Fitting a Minibinder to a Pyrophosphokinase Surface

A site that combines an exposed strand edge, a partly acidic helix and a chain terminus poses a mixed chemical problem. A binder must satisfy backbone hydrogen bonds and cover nonpolar side chains while accommodating the charges beside them. Here the site belongs to 2-amino-4-hydroxy-6-hydroxymethyldihydropteridine pyrophosphokinase from Gammaproteobacteria.

Target sequence: MNLPNPHRTLISVGSNIEPEKNIAQAHEILATEENLIRAATAIKTVPVGYQNQPDFLNTAFLVETASDMETFNAYLKSVEIRIGRVKGPTKSGPRVIDLDIIIWDGVIVHEDYPDKSYVSTPIDELLATLPTDRAEQVT

Starting binder sequence: MEYLYKAKFESKDGGVQLLDVLRMKMKDGSYVYLLQFKRNGKIYVDRITEKSAKRYIKKMKKLQ

Computed backbone of the complex, before any changes:
């Protein structure tokens, strides 16, 4: 019996609470528990008009998974909780990491792509690394 | 990222609508091309070759 091809997904990753640490933890979890293929260059986003907000870091991960989309989304939610709970008793505040499915098997499934540059810039970097033979049969 | 062309096209069988061809300039000066298209109500994005990008752009211009 041949195994089915895994699903290819591009997920958006963001954090403004200890972002280097929390993004690295998300990377390690996904590289251990799923097939994390590549991470995009992180970009720094400064909140406009608000002096007391920490800087955001945004990146994206290219992941292959045997899970269907609904199952993988639930998994990502569990990873967000696990990372947020690692911060101890202050975990009840805002989420410390965001992991969102943006593209699933080539389909855009999130409204922020392509219009939000902090989502599209890292995602487009990963799209640029894909082979061209998967999409060439549009017509 | 710059848009090379933005237009709508629907095939004669009604299955595929081309939306955008995008060009991204890489650090080494080379270009990568992305295609956005719609099929069965879903919007796709994936990487295409420069040859394909030029062909799609020409096709889109002829339909305008």
């Amino acid at each position: 019996m041949n195994l089915p091809n895994p699903h290819r997904t591009l997920i958006s990753v963001g954090s403004n609470i200890e972002p280097e640490k929390n993004i690295a933890q998300a990377h390690e979890i996904l590289a251990t528990e799923e097939n994390l293929i590549r991470a995009a260059t992180a970009i720094k986003t400064v909140p406009v008009g608000y002096q007391n907000q920490p800087d955001f870091l945004n990146t994206a991960f290219l992941v292959e998974t045997a899970s269907d989309m609904e199952t993988f989304n639930a998994y990502l939610k569990s990873v967000e909780i696990r990372i947020g709970r690692v911060k101890g008793p202050t975990k009840s505040g805002p989420r410390v990491i965001d992991l969102d499915i943006i593209i699933w098997d080539g389909v855009i499934v999130h409204e922020d792509y392509p219009d939000k540059s902090y989502v599209s810039t890292p995602i487009d970097e990963l799209l640029a690394t894909l082979p061209t033979d998967r999409a060439e049969q549009v017509t | 990222m710059e848009y090379l062309y933005k237009a709508k096209f629907e095939s004669k069988d009604g299955g595929v609508q081309l939306l955008d061809v995008l060009r991204m300039k890489m650090k080494d000066g080379s270009y990568v091309y992305l295609l956005q298209f719609k099929r069965n109500g879903k919007i796709y994005v994936d990487r295409i070759t420069e040859k394909s990008a030029k062909r799609y752009i020409k096709k889109m211009k002829k339909l305008q």

All structures and effects on binding described here are computed predictions, not measurements. The binder has 64 residues, and every residue numbered above 100 belongs to the target.

Initially, the binder's fifth strand pairs with the target backbone, I43 with I108 and V45 with G106. V32 and L34 on the fourth strand meet the target helix, while L35, F37 and Y56 meet V138 in the C-terminal tail. Each mutant is made from, and compared with, the best design so far.

L34V shortens the leucine resting against L127 of the target helix. The mutant ranks worse. Valine makes no lasting target contact, and V45 also loses L127, suggesting that position 34 needs enough reach to meet the helix.

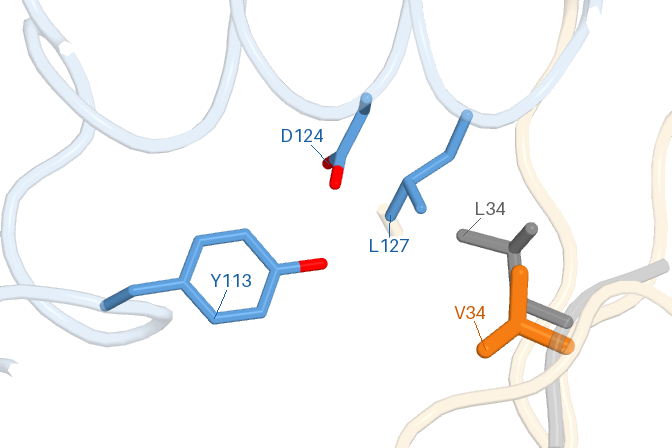
L34V near target Y113, D124 and L127, with the old side chain gray, the new one orange and target residues blue. These views use one predicted model apiece and draw its polar contacts as dashes; some don't hold up in repeat predictions, and the text doesn't count them.

V45Y replaces the valine that lies against I103, I108 and L127 while its backbone bonds to G106. This is expected to hurt greatly. No reliable binding arrangement emerges, plausibly because tyrosine is too bulky for the space beside the paired backbones.

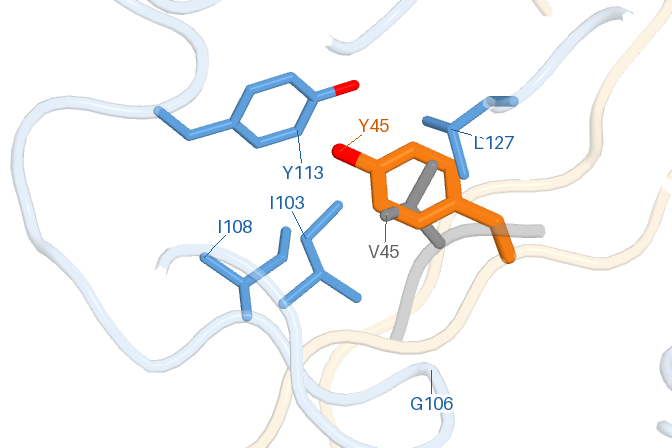
V45Y superimposed on the earlier pose, with target I103, G106, I108, Y113 and L127.

L34M offers L127 a flexible, unbranched partner in place of leucine. It ranks worse. Methionine reaches both L127 and A128, and binder D13 and V16 gain contacts with T139, so the contacts alone do not explain the decline.

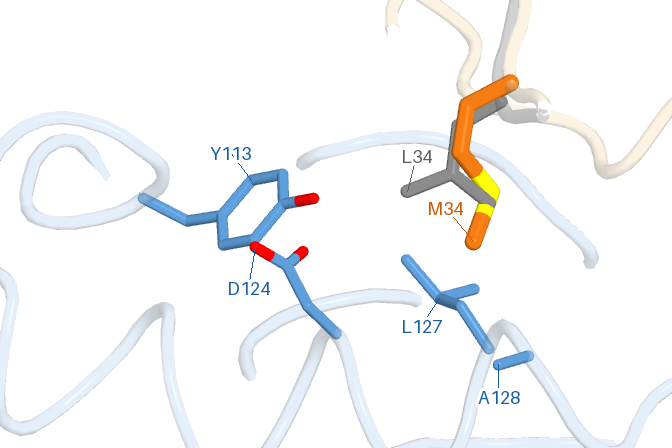
L34M beside target Y113, D124, L127 and A128.

D20A removes a third-strand carboxylate that has no persistent target partner. The mutation is expected to help and is carried forward. Alanine has no partner either, but V16 now meets T139 and Y56 hydrogen-bonds to the V138 backbone. The benefit may be indirect, since aspartate is generally poorly suited to strands.

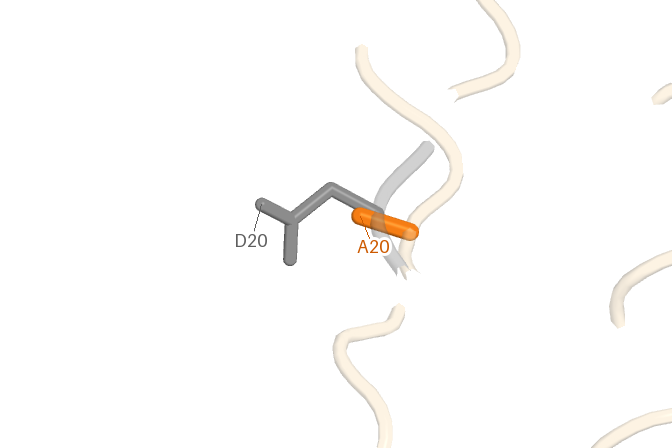
D20A, with no target residue near enough to draw.

V16I, R39S and I43A come together. V16 touches V138 and T139, R39 bonds to the V138 backbone, and I43 pairs with I108. The mutant ranks far worse. A43 keeps the pairing and rests against I108, but I16 and S39 disengage, and K59 loses its bond to T139. A loosened hold on the tail is a likely cause, though no single mutation can be blamed.

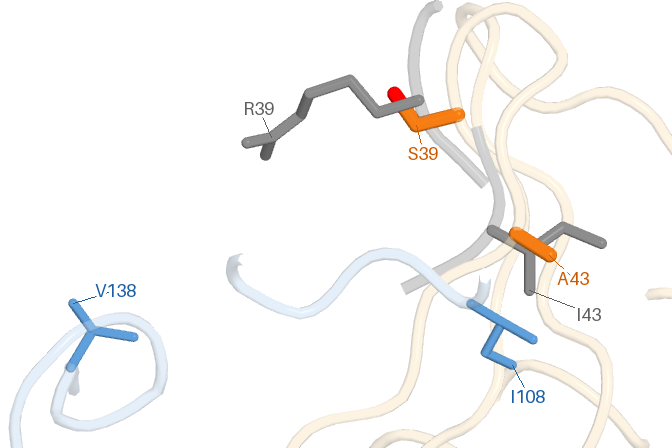
I43A and R39S with target I108 and V138.

Y56M replaces a tyrosine on the binder's helix that hydrogen-bonds to the backbone of E136 and V138. The ranking is about the same, and tyrosine stays. Methionine only grazes T139, so those bonds appear dispensable in this design.

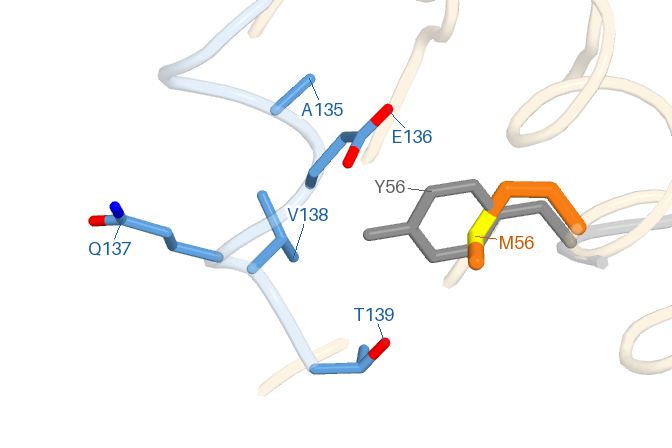
Y56M beside target residues A135 through T139.

K59I exchanges another helix residue, a lysine hydrogen-bonded to T139, for a nonpolar one. Little change is expected, and the mutation is not kept. Isoleucine finds no regular partner and V16 loses T139, suggesting that neither contact is essential.

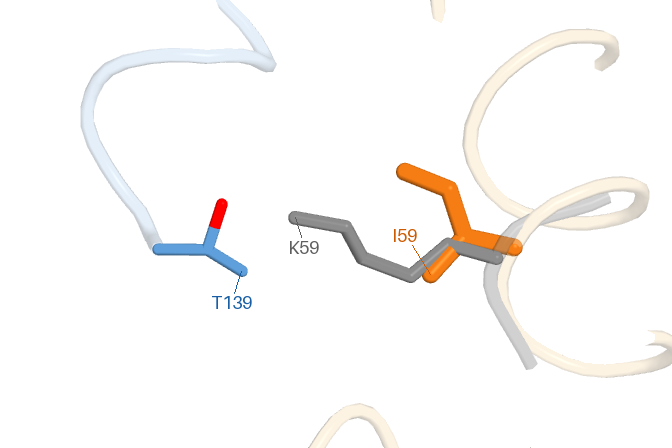
K59I near target T139.

I43V trims a residue whose contact with I108 runs through the backbone. The mutant ranks about level, leaving I43 in place. The hydrogen bond persists, probably because valine preserves the nonpolar, beta-branched shape that suits a strand.

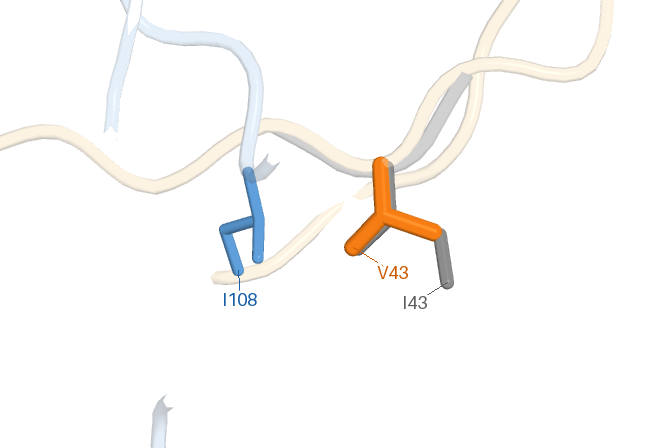
I43V opposite target I108.

V16R puts a long, charged side chain where valine touches V138 and T139. It ranks far worse. Arginine merely brushes A135 and E136, while F37 and Y56 lose V138 and K59 loses T139. The tail seems to be displaced, and new contacts from F37 to A135 and from D46 to R134 do not compensate.

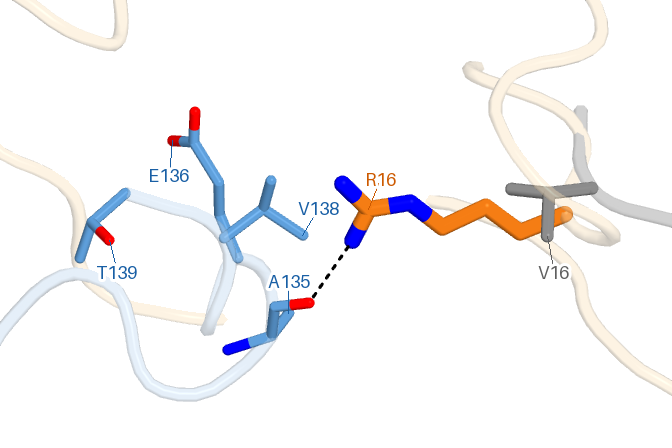
V16R with target A135, E136, V138 and T139.

R47Y replaces an arginine that bonds to the backbone of A128 and L130 and lies against A128 and T132. The mutation is expected to hurt severely, and the binder can no longer be placed with confidence. Arginine probably caps exposed carbonyls at the end of the target helix, which a rigid ring with one hydroxyl would do poorly.

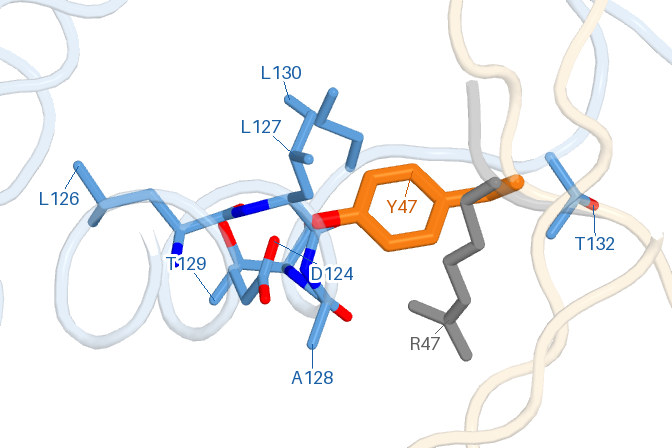
R47Y overlaid on the earlier pose, with target residues including A128, L130 and T132.

D46L removes the charge from a fifth-strand residue touching A135. This neither helps nor hurts appreciably in the prediction, so aspartate remains. Leucine meets D133 instead, implying some freedom in how this position contacts the target loop.

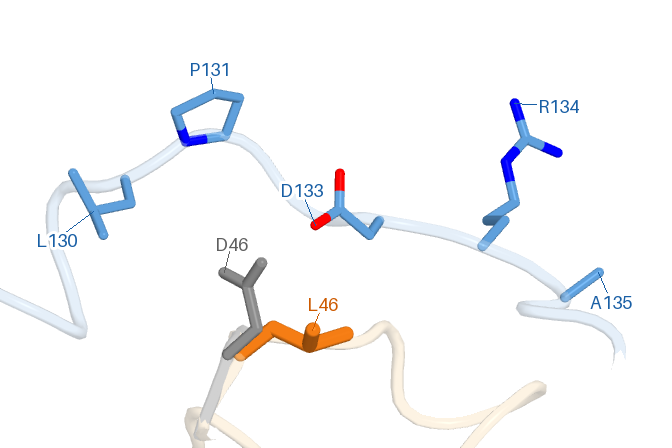
D46L near target L130, P131, D133, R134 and A135.

L34I moves the branch point of the side chain facing L127. The ranking hardly changes, and leucine is retained. Isoleucine touches L127 only lightly. Taken with valine and methionine, this suggests a preference for a branched side chain of leucine's size.

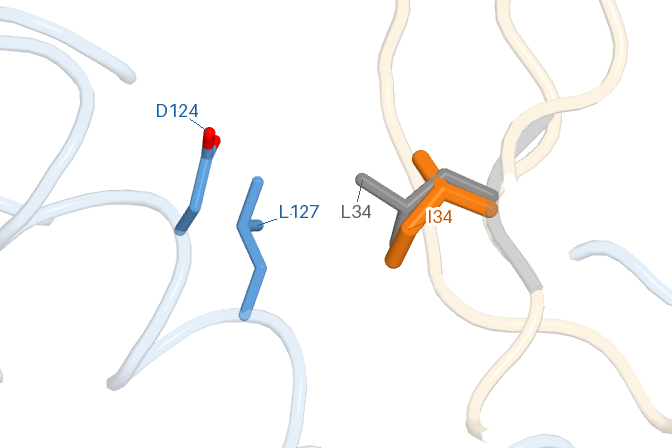
L34I beside target D124 and L127.

D13S alters a second-strand aspartate that just grazes T139. It ranks about the same and is set aside. Serine makes no sustained contact, consistent with a position at the margin of the interface.

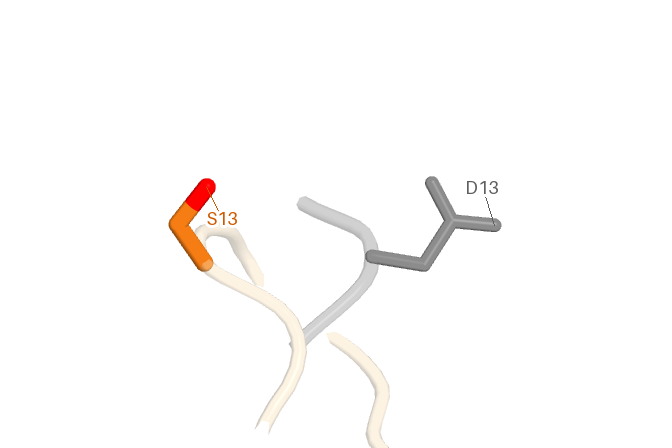
D13S, with the old binder superimposed on the new pose and no target residue close enough to show.

V32L lengthens the side chain resting on A128. The mutant ranks better and becomes the best design so far, adding V32L to D20A. Leucine spans D124 and A128, likely covering more of the helix. Elsewhere, Y3 bonds to D115, M26 shifts from A128 to E125 and L35 meets T139, although V45 loses L127 and Y56 loses its bond to V138.

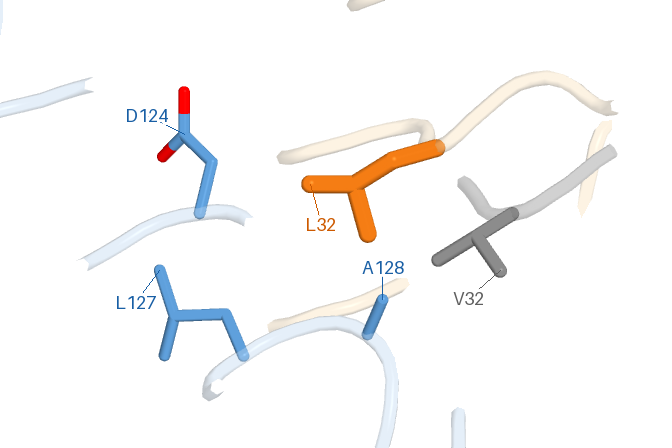
V32L with target D124, L127 and A128.

I43F introduces an aromatic ring at the residue whose backbone pairs with I108. The result ranks far worse, with no dependable model of the complex. Since valine is tolerated here, the ring may crowd its neighbors and obstruct the pairing.

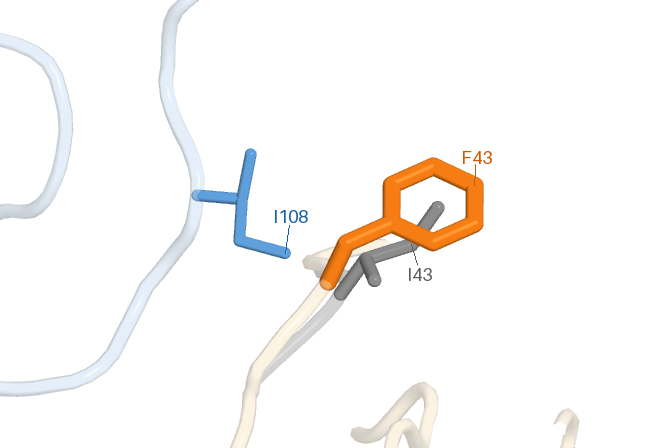
I43F placed on the earlier pose, beside target I108.

Y56D substitutes a short acid for the tyrosine, which now both touches and hydrogen-bonds to T139. This is expected to hurt. Aspartate stays off the target, and V16, L18 and L35 all lose T139. Given the earlier tolerance of methionine, nonpolar bulk may be what supports this cluster.

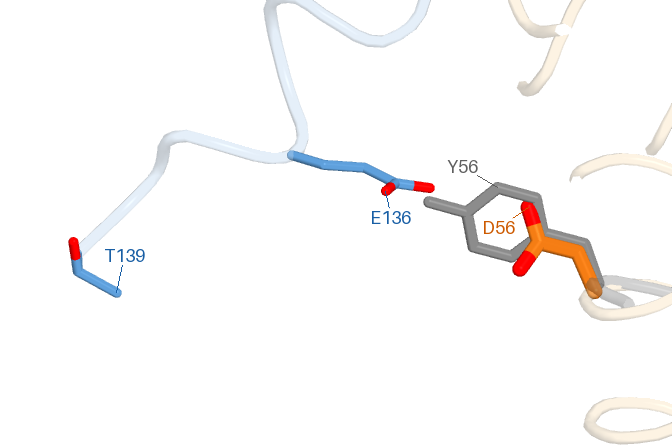
Y56D near target E136 and T139.

F37L removes a fourth-strand ring that contacts A135, V138 and T139. The mutant ranks worse. Leucine holds none of these, V16 loses T139, and Y3 loses D115 as contacts around the target helix rearrange. The broad face of phenylalanine probably gives the tail a platform that leucine cannot.

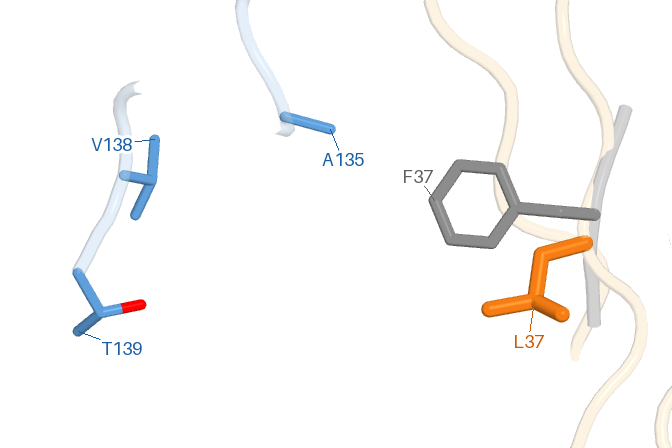
F37L with target A135, V138 and T139.

L22V, L32V and I43T shrink three side chains at once. L22 touches P114, L32 covers D124 and A128, and I43 pairs with I108. Together they are expected to hurt greatly. V22 disengages, V32 keeps only A128, and T43 retains the backbone bond, while Y3 loses D115 and M26 returns from E125 to A128. Undoing V32L probably contributes, but the three effects cannot be separated.

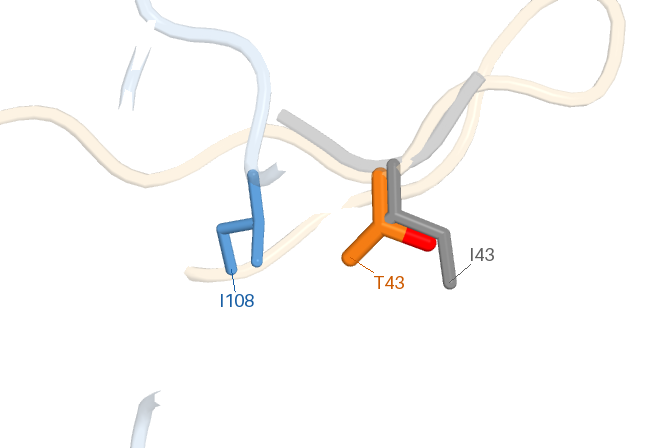
I43T opposite target I108.

M24I, S30T and N40K combine a change to a methionine now touching T121 with changes at two positions lacking regular target contact. The mutant ranks better, and all three are kept. I24 meets D124, M1 moves from D124 to P114, and T30 and K40 stay off the target. Beta-branched residues at 24 and 30 may steady their strands, but the credit belongs to the group.

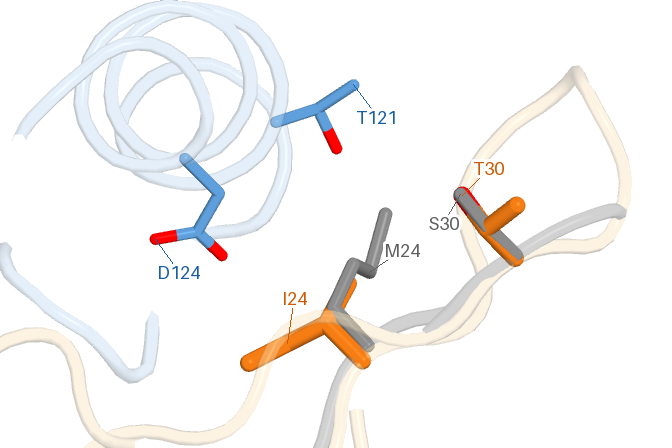
M24I and S30T with target T121 and D124.

This mutant is the best design overall. It carries D20A, M24I, S30T, V32L and N40K, ranks far better than the start, and has a confidently predicted interface.

Final binder sequence: MEYLYKAKFESKDGGVQLLAVLRIKMKDGTYLYLLQFKRKGKIYVDRITEKSAKRYIKKMKKLQ

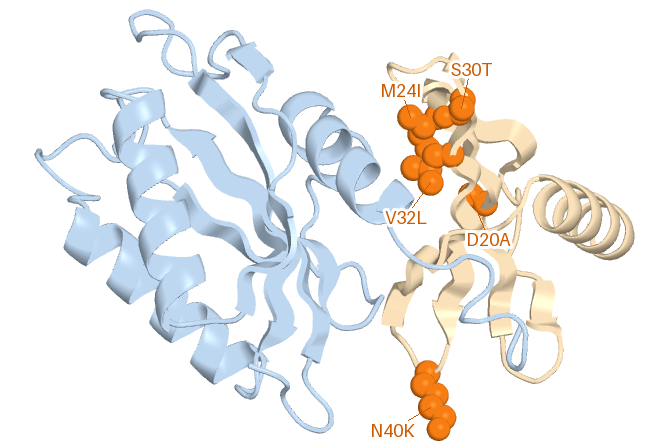
The final complex, with the target pale blue, the binder pale orange and side chains that differ from the start as orange spheres.

For this target, the predictions favor a binder strand that pairs with G106 and I108 and carries compact nonpolar side chains: isoleucine or valine at 43, and valine at 45. They also favor arginine at 47, bonding to the backbone at the end of the target helix. The aromatic replacements tried at these three positions are all expected to hurt greatly.

Against the helix, the preference is for leucine at 32 and leucine or isoleucine at 34, where valine and methionine rank worse. The tail is best served by a nonpolar bed of valine at 16, phenylalanine at 37 and a sizable residue such as tyrosine at 56, avoiding arginine at 16 and aspartate at 56. Positions 13, 46 and 59 tolerate the changes tried. Away from the target, alanine is favored over aspartate at 20, so a residue need not touch the target to improve predicted binding.